An isoleucine, greasy among acidic neighbours, marked the site on this target, a Uma2 family endonuclease from Cyanobacteriota. The binder was a nanobody of 124 residues. Nothing was tested at the bench: all structures and effects on binding were model predictions.

Target sequence: MRAARLRRSPRYFGELVPDLVVEIKSQSDRIKPIVKKINKFIQLGAQVGILIDPDEETVTVYRPEGELIVLENEDILTIPELFPGWELPIYELWPPIFTEAETQA

Starting binder: DVQLVESGGGLVHPGGSLRLSCAASGRTSSIYAMGWFRQAPGKDREFVAAISRSTGSTYYADSVQGRFTISRDNDKNSVYLQMNSLKPEDTAVYYCAALTGGFLSREPRRYNYWGRGTQVTVSS

Here is the predicted structure of the unmutated complex.
Amino acid sequence: MRAARLRRSPRYFGELVPDLVVEIKSQSDRIKPIVKKINKFIQLGAQVGILIDPDEETVTVYRPEGELIVLENEDILTIPELFPGWELPIYELWPPIFTEAETQA
Amino acid sequence: DVQLVESGGGLVHPGGSLRLSCAASGRTSSIYAMGWFRQAPGKDREFVAAISRSTGSTYYADSVQGRFTISRDNDKNSVYLQMNSLKPEDTAVYYCAALTGGFLSREPRRYNYWGRGTQVTVSS
Repeated sequence: MRAARLRRSPRYFGELVPDLVVEIKSQSDRIKPIVKKINKFIQLGAQVGILIDPDEETVTVYRPEGELIVLENEDILTIPELFPGWELPIYELWPPIFTEAETQA
Repeated sequence: DVQLVESGGGLVHPGGSLRLSCAASGRTSSIYAMGWFRQAPGKDREFVAAISRSTGSTYYADSVQGRFTISRDNDKNSVYLQMNSLKPEDTAVYYCAALTGGFLSREPRRYNYWGRGTQVTVSS
């Protein structure tokens, strides 16, 4: 998911857009250009846009209709439009967790 | 726009069982998920269990995993919480909650609608 982004073939003819756009914000990235890019894909017909921000530990969900949804560690991401039944707890997205009882030294 | 009514609370001895029910009415088509939270005296409201209305996927707090089972009846716009092996620390007011966003959550502040609650008391 971190590097996974549905990409259209280079040099599209017409209105070919992916169903899902996923962007991962690095520490050096400016957020405004990323948001503008996601909104452009939504405007062109993408069903869902996902912005993952590891520094803030948030996931923002963009849809053509409806309000912006900012998910935090206590939330569970779902994308029923594309992946029915799939669920992802937000806290599982971040680097290895050493506080879990199941982690062995 | 959505009303939630809990029932099934009561007094039970440790190791006993109770089944809570929550019926939703009003604009129920907007509900994405329903769940149960509980609040013991002097404590914050805490997550117990949630279920997706569309997929039936379930999610539980660690403290109740294996003892409690959440289920749904979409035709009756209802959810249920089967509580087995009850312990004194399960004593609380149990609240039904509904979430209209396109996600599930363990955070009570995410839930849009709340019932009035039903008391569960586990005592010898």

Numbering ran sequentially along each chain, not by an antibody scheme. At the start, the binder's CDR3 loop lay along target residues Glu74 to Thr78, pairing backbone to backbone with Glu74 and Ile76. CDR1 touched Thr78, and CDR2 reached Ile76, Gly85 and Glu87. Each variant was built on and compared with the best design so far, called the template.

## Variant 1

Changing tyrosine 59 to methionine and arginine 106 to asparagine left a much weaker predicted binder. In CDR2, Tyr59 had rested on the target's Ile76, while Arg106 in CDR3 had bonded to Glu74 through its backbone. The variant could not be placed reliably. Losing the ring over Ile76 was a possible cause, but the changes were not separated.

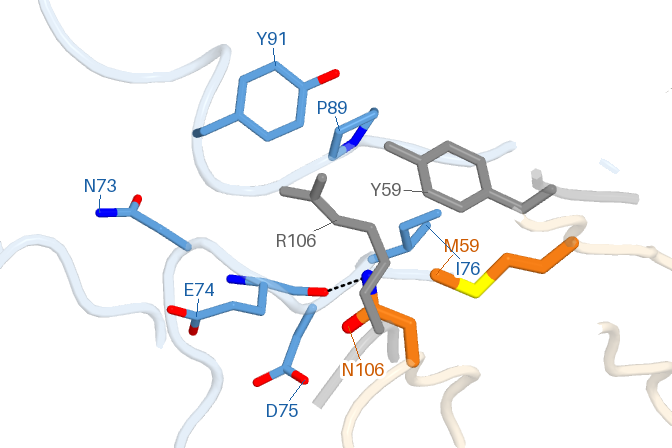
Tyrosine 59 to methionine and arginine 106 to asparagine near target Glu74 and Ile76, with old side chains gray, new ones orange and target residues blue. Only one of the repeated predictions is pictured each time, with dashes for its possible hydrogen bonds; the text goes by what most predictions agree on, which may be fewer bonds.

## Variant 2

With threonine 55 to asparagine, tyrosine 59 to methionine and phenylalanine 103 to asparagine, the binder was predicted to associate far less readily than the template. No convincing complex emerged. Thr55 had touched the target's Gly85, and Phe103 had lain against Ile69, Leu71 and Asp75. A small polar amide probably suited that largely hydrophobic patch poorly, though Tyr59 was also missing again.

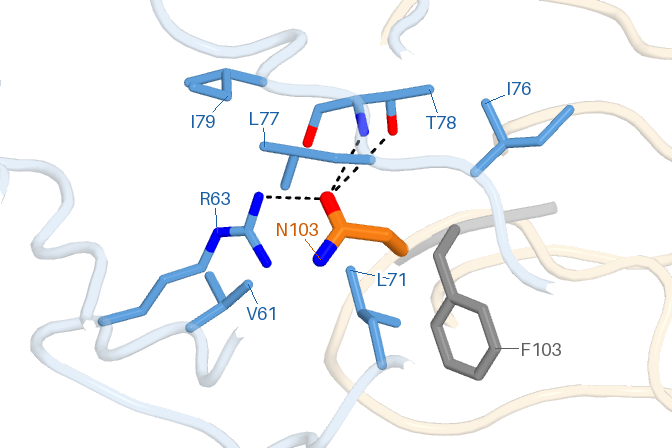
Phenylalanine 103 to asparagine, with target Val61, Leu71, Ile76 and Leu77.

## Variant 3

Predicted binding with glycine 102 to aspartate and glutamate 107 to alanine surpassed that of the template. Asp102 kept the backbone hydrogen bond that glycine had made to the target's Thr78. Glu107 had only grazed the target's Glu74, whereas Ala107 settled against it. Removing a negative charge beside an acidic loop may have helped, although neither change was tried alone. Both were carried forward.

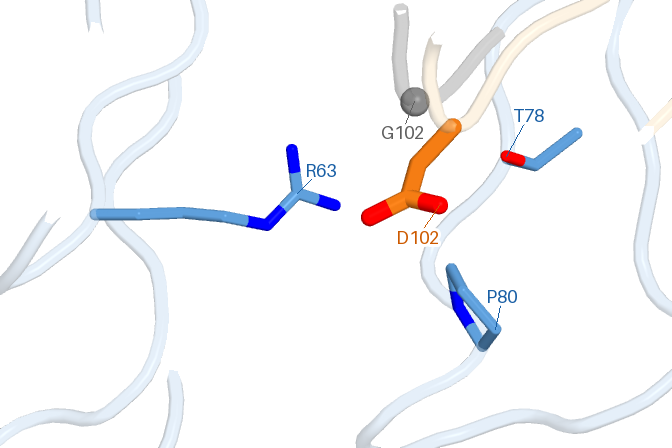
Glycine 102 to aspartate, with target Arg63, Thr78 and Pro80.

## Variant 4

Relative to the template, tyrosine 59 to lysine and serine 105 to threonine made a far poorer binder in the model. Tyr59 had covered the target's Ile76 and by now also hydrogen-bonded to Glu87. Ser105 had bonded to Asp75 and the backbone of Glu74. The variant found no dependable pose. Lysine lacked the flat ring, and threonine's extra methyl may have crowded a close polar fit.

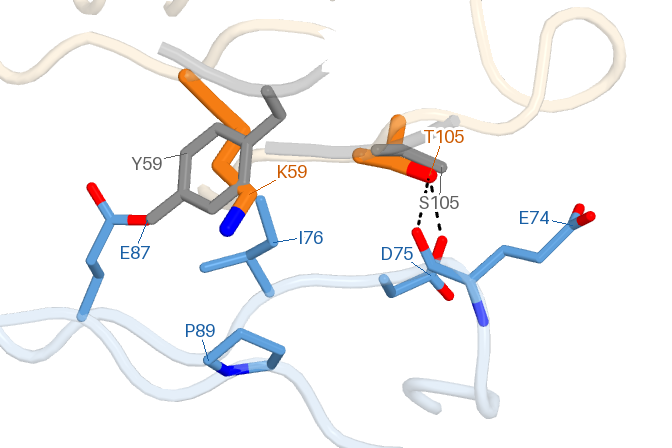
Serine 105 to threonine and tyrosine 59 to lysine, with target Glu74, Asp75, Ile76 and Glu87.

## Variant 5

The variant with leucine 104 to isoleucine and arginine 106 to phenylalanine was predicted to bind better. Ile104 behaved like leucine, pairing with the backbone of the target's Ile76 and touching Ile76 and Glu87. Phe106 kept the backbone bond to Glu74 and added packing against Glu74, Ile76 and Tyr91. Burying that surface under a ring was the likelier source of the gain, though it was not isolated. Both changes entered the template.

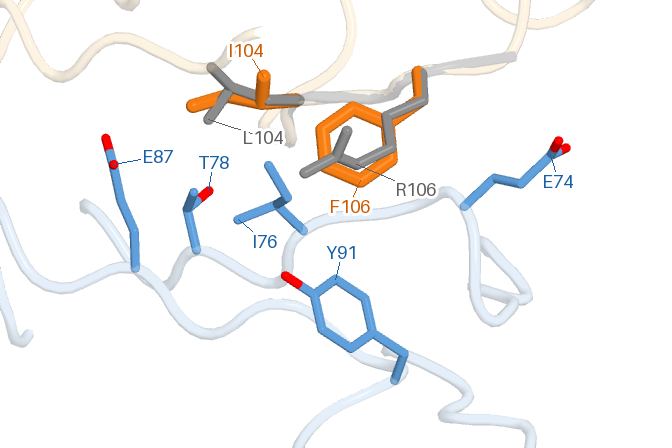
Leucine 104 to isoleucine and arginine 106 to phenylalanine, with target Glu74, Ile76, Glu87 and Tyr91.

## Variant 6

With tyrosine 32 to phenylalanine, serine 52 to arginine and threonine 58 to alanine applied, predicted binding was enhanced. Ser52 had scarcely reached the target's Glu87. Arg52 formed a salt bridge with it, hydrogen-bonded to the Trp86 backbone and leaned on Thr78, so a long cation appeared to suit this acidic corner.

Phe32 in CDR1 rested on Thr78 as tyrosine had, and position 58 made no lasting contact either way. The binder's Tyr59 gained packing on Glu87, while Thr55 lost its hold on Gly85 and Glu87. All three changes were kept, their separate shares unknown.

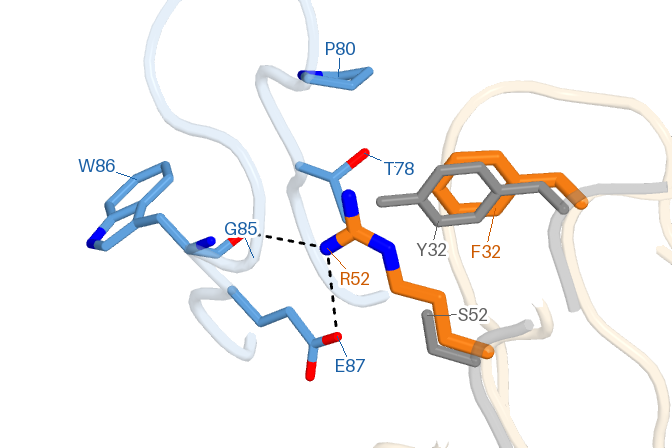
Serine 52 to arginine and tyrosine 32 to phenylalanine, with target Thr78, Trp86 and Glu87.

## Variant 7

Arginine 52 to lysine and tyrosine 59 to glutamine gave a much weaker binder in the prediction. Lys52 hydrogen-bonded to the target's Thr78 but missed Trp86 and Glu87, and Gln59 touched only Ile76. The binder's Phe32 and Asp102 let go of Thr78, and Ile104 of Glu87. A new salt bridge from Asp102 to the target's Arg63 did not compensate. Positive charge alone seemed unable to replace arginine's broad hydrogen-bonding tip, at least without Tyr59.

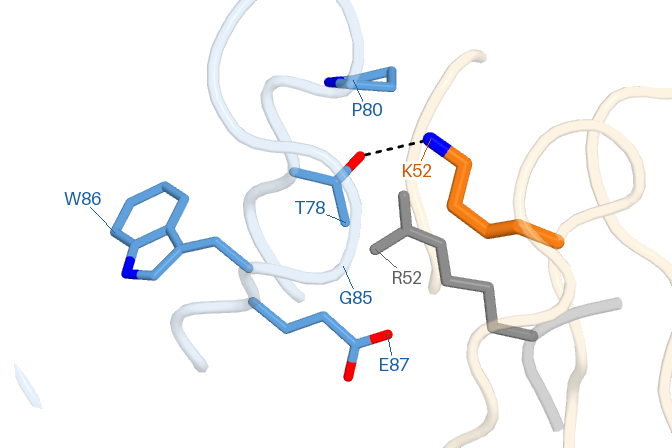
Arginine 52 to lysine, with target Thr78, Trp86 and Glu87.

## Variant 8

After aspartate 102 to threonine and arginine 109 to tyrosine, the binder was expected to associate far less readily, and its placement became uncertain. Asp102 had bonded to the target's Thr78 and touched Pro80, albeit near the like charge of Glu81. Arg109 in CDR3 had formed a salt bridge with Glu72. Any relief of repulsion was perhaps outweighed by losing that ion pair.

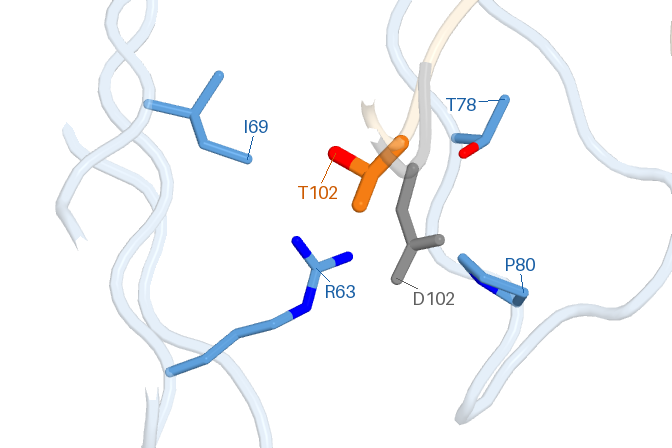
Aspartate 102 to threonine, laid onto the template's pose, with target Arg63, Thr78 and Pro80.

## Variant 9

Modelled binding with tyrosine 59 to alanine and phenylalanine 106 to tryptophan trailed that of the template. Ala59 held neither Ile76 nor Glu87 of the target. Trp106 kept the backbone bond and the packing on Glu74 and Tyr91, but lost Ile76. Both rings had thus come off that isoleucine, which plausibly explained the decline. The drop was milder than in the other variants lacking Tyr59, for reasons the contacts left unclear.

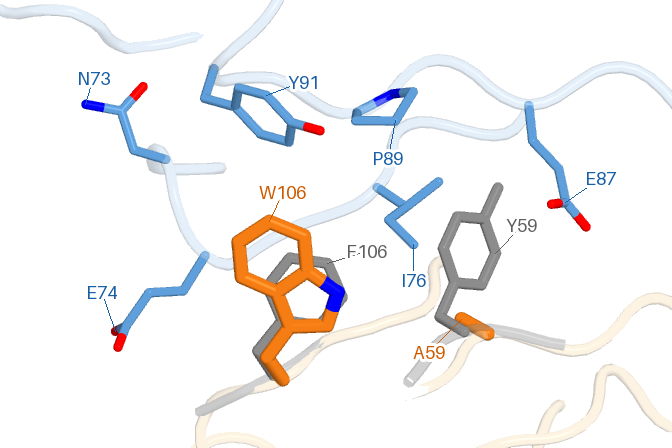
Phenylalanine 106 to tryptophan and tyrosine 59 to alanine, with target Glu74, Ile76, Glu87 and Tyr91.

## Variant 10

Tyrosine 59 to leucine with phenylalanine 106 to histidine made a far poorer predicted binder than the template. Both new side chains still touched the target's Ile76. However, Leu59 and Ile104 lost Glu87, and the smaller, more polar His106 no longer packed against Glu74 or Tyr91. Covering Ile76 was apparently not enough without the contacts around it.

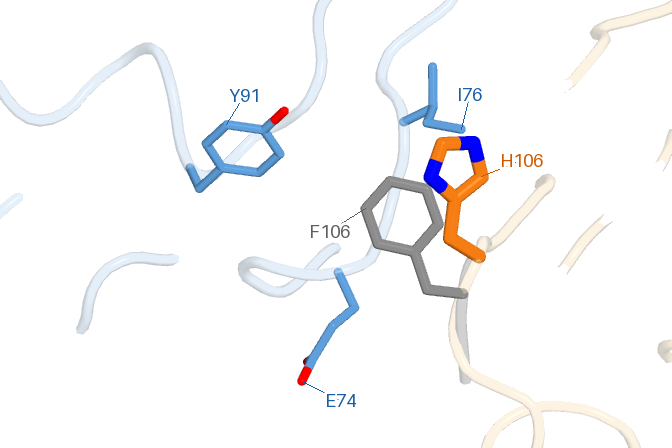
Phenylalanine 106 to histidine, with target Glu74, Ile76 and Tyr91.

## Variant 11

The variant with arginine 52 to leucine, aspartate 102 to asparagine and arginine 110 to serine bound far worse in the model. Leu52 made no stable contact, and Asn102 traded the target's Thr78 and Pro80 for Arg63. Arg110 in CDR3 had bonded to the Val70 backbone and formed a salt bridge with Asp75, whereas Ser110 only hydrogen-bonded to Asp75.

The binder's Arg109 picked up a salt bridge to Asp75, but Ser57 and Ile104 lost Glu87, and Ser105 lost Glu74. Removing two cations from an acidic interface probably loosened the whole arrangement.

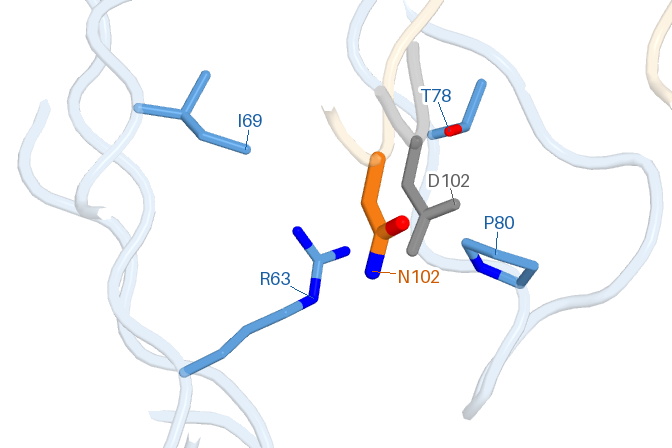
Aspartate 102 to asparagine, with target Arg63, Thr78 and Pro80.

## Variant 12

With isoleucine 104 to methionine, serine 105 to leucine and arginine 109 to tyrosine applied, predicted binding was sharply reduced. No reliable pose remained. Ile104 had lain on the target's Ile76 and Glu87, and methionine could in principle have kept its backbone pairing. Leucine, though, had no hydroxyl for Glu74 and Asp75, and tyrosine no charge for Glu72, making these the likelier liabilities.

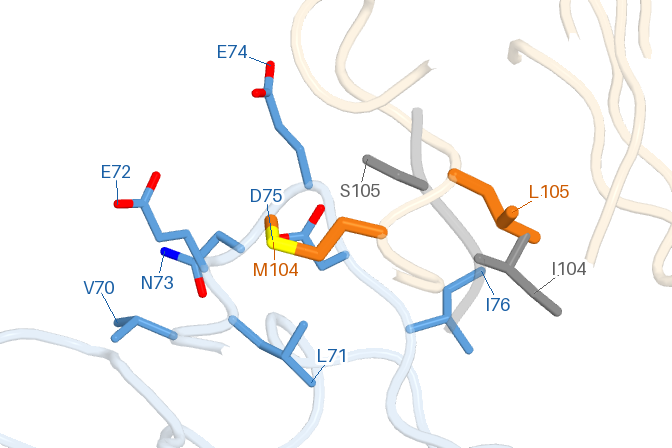
Isoleucine 104 to methionine and serine 105 to leucine, laid onto the template's pose, with target Glu72, Glu74, Asp75 and Ile76.

## Variant 13

Aspartate 102 to glutamate and phenylalanine 106 to threonine left a much weaker predicted binder, docked in a different way. Glu102 merely brushed the target's Asp75, and Thr106 bonded to and packed against Leu68 instead of Glu74, Ile76 and Tyr91. Losing the ring may have helped the loop slip, though arginine had once held the original pose there and the longer acid could have contributed.

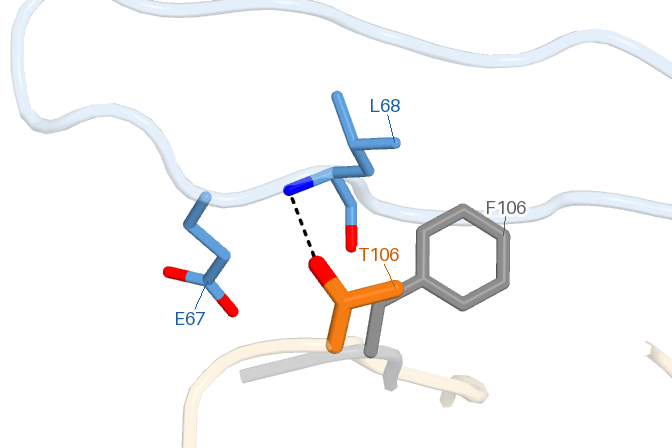
Phenylalanine 106 to threonine, with the old binder laid onto the new pose beside target Glu67 and Leu68.

## Variant 14

Carrying phenylalanine 103 to glutamine, serine 105 to alanine and arginine 109 to valine, the binder was computed to associate far less readily. The model could not settle on a complex. The changes removed the ring on the target's Ile69 and Leu71, the hydroxyl bonded to Glu74 and Asp75, and the charge paired with Glu72. Any of these losses might have been responsible.

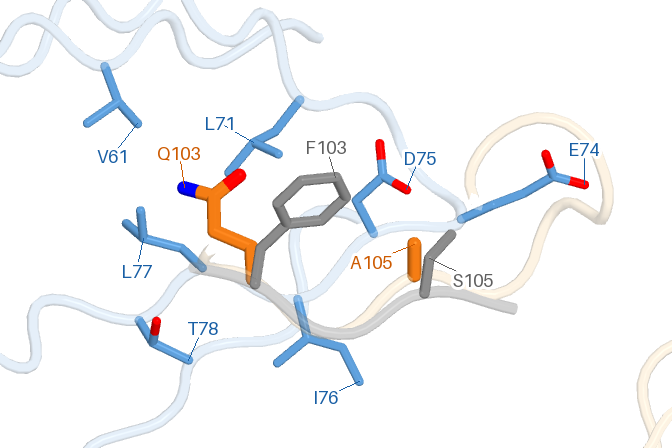
Phenylalanine 103 to glutamine and serine 105 to alanine, laid onto the template's pose, with target Leu71, Glu74 and Asp75.

## Variant 15

Predicted binding with phenylalanine 103 to valine and alanine 107 to isoleucine fell far behind that of the template, and the pose shifted. Val103 still touched the target's Ile69 and Leu71 but not Asp75, while Ile107 lay on Leu68 rather than Glu74. Valine may have been too short to fill the patch, or isoleucine too bulky for alanine's place.

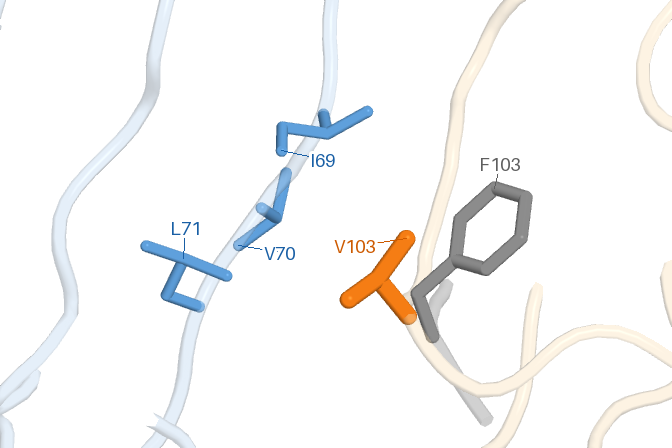
Phenylalanine 103 to valine, with the old binder laid onto the new pose beside target Ile69, Val70 and Leu71.

## Variant 16

Against the template, threonine 55 to asparagine, arginine 109 to glycine and arginine 110 to glycine made a far poorer binder in the model, with no trustworthy placement. Thr55 had been only loosely near the target's Gly85 and Glu87. The arginines therefore seemed the greater loss, since glycines gave up the salt bridges to Glu72 and Asp75 and probably made CDR3 floppier.

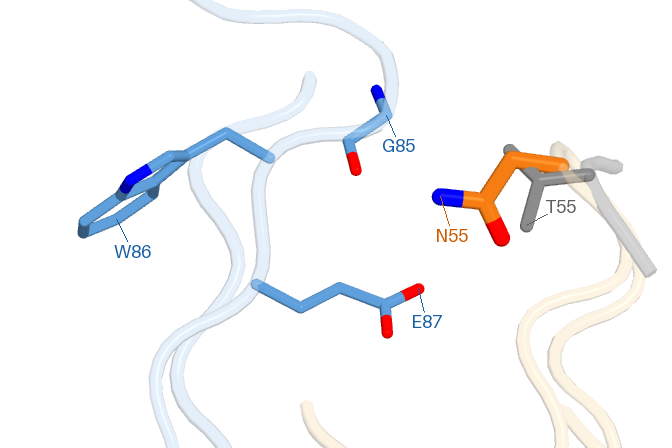
Threonine 55 to asparagine, laid onto the template's pose, with target Gly85, Trp86 and Glu87.

## Variant 17

The variant with phenylalanine 103 to isoleucine and phenylalanine 106 to tyrosine was predicted to bind far worse, and no pose was convincing. Branched isoleucine may not have reproduced the ring's fit against the target's Ile69, Leu71 and Asp75. Tyrosine's hydroxyl might also have been awkward among Glu74, Ile76 and Tyr91. The earlier contacts could not distinguish these explanations.

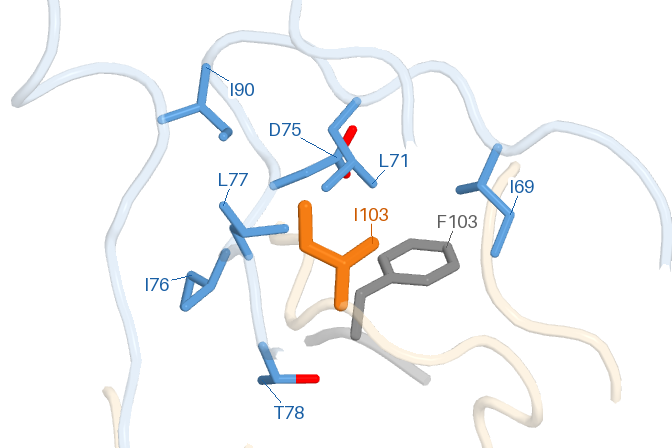
Phenylalanine 103 to isoleucine, laid onto the template's pose, with target Ile69, Leu71 and Asp75.

## What the predictions favored

Variant 6 was the best design overall, with a confidently modelled interface and predicted binding far better than the start. It carried Phe32, Arg52, Ala58, Asp102, Ile104, Phe106 and Ala107.

Final binder: DVQLVESGGGLVHPGGSLRLSCAASGRTSSIFAMGWFRQAPGKDREFVAAIRRSTGSAYYADSVQGRFTISRDNDKNSVYLQMNSLKPEDTAVYYCAALTGDFISFAPRRYNYWGRGTQVTVSS

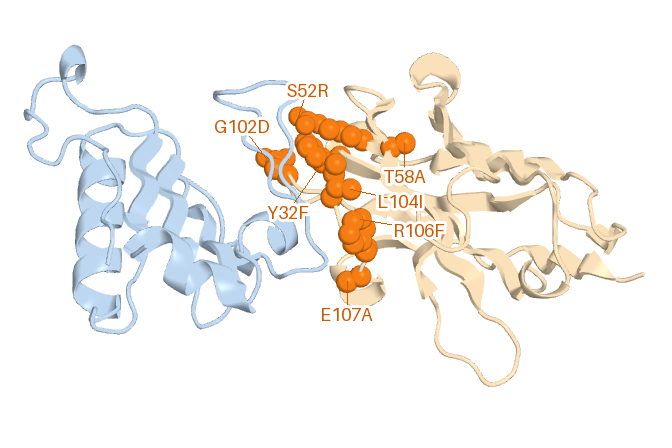
The whole final complex, target pale blue and binder pale orange, with side chains that differ from the start as orange spheres.

The predictions favored a CDR3 whose backbone bonded to the target's Glu74, Ile76 and Thr78, through binder positions 106, 104 and 102. Around that spine they favored phenylalanine at 103 on Ile69 and Leu71, phenylalanine at 106 across Ile76 and Tyr91, and isoleucine or leucine at 104. Tyrosine at 59 supplied both a ring for Ile76 and a hydrogen bond to Glu87.

The target's acids were best met by arginines, with binder position 52 facing Glu87, 109 facing Glu72 and 110 facing Asp75. Small side chains suited the close approaches: serine at 105 for Glu74 and Asp75, serine at 57 for Glu87, and alanine rather than an acid at 107. Aspartate was accommodated at 102 despite the nearby Glu81.

Because changes always came in groups, these preferences remained inferences. The predictions argued for avoiding replacements of Tyr59, Phe103 or Ser105, further changes to Phe106 or Asp102, and removal of the arginines at 52, 109 and 110.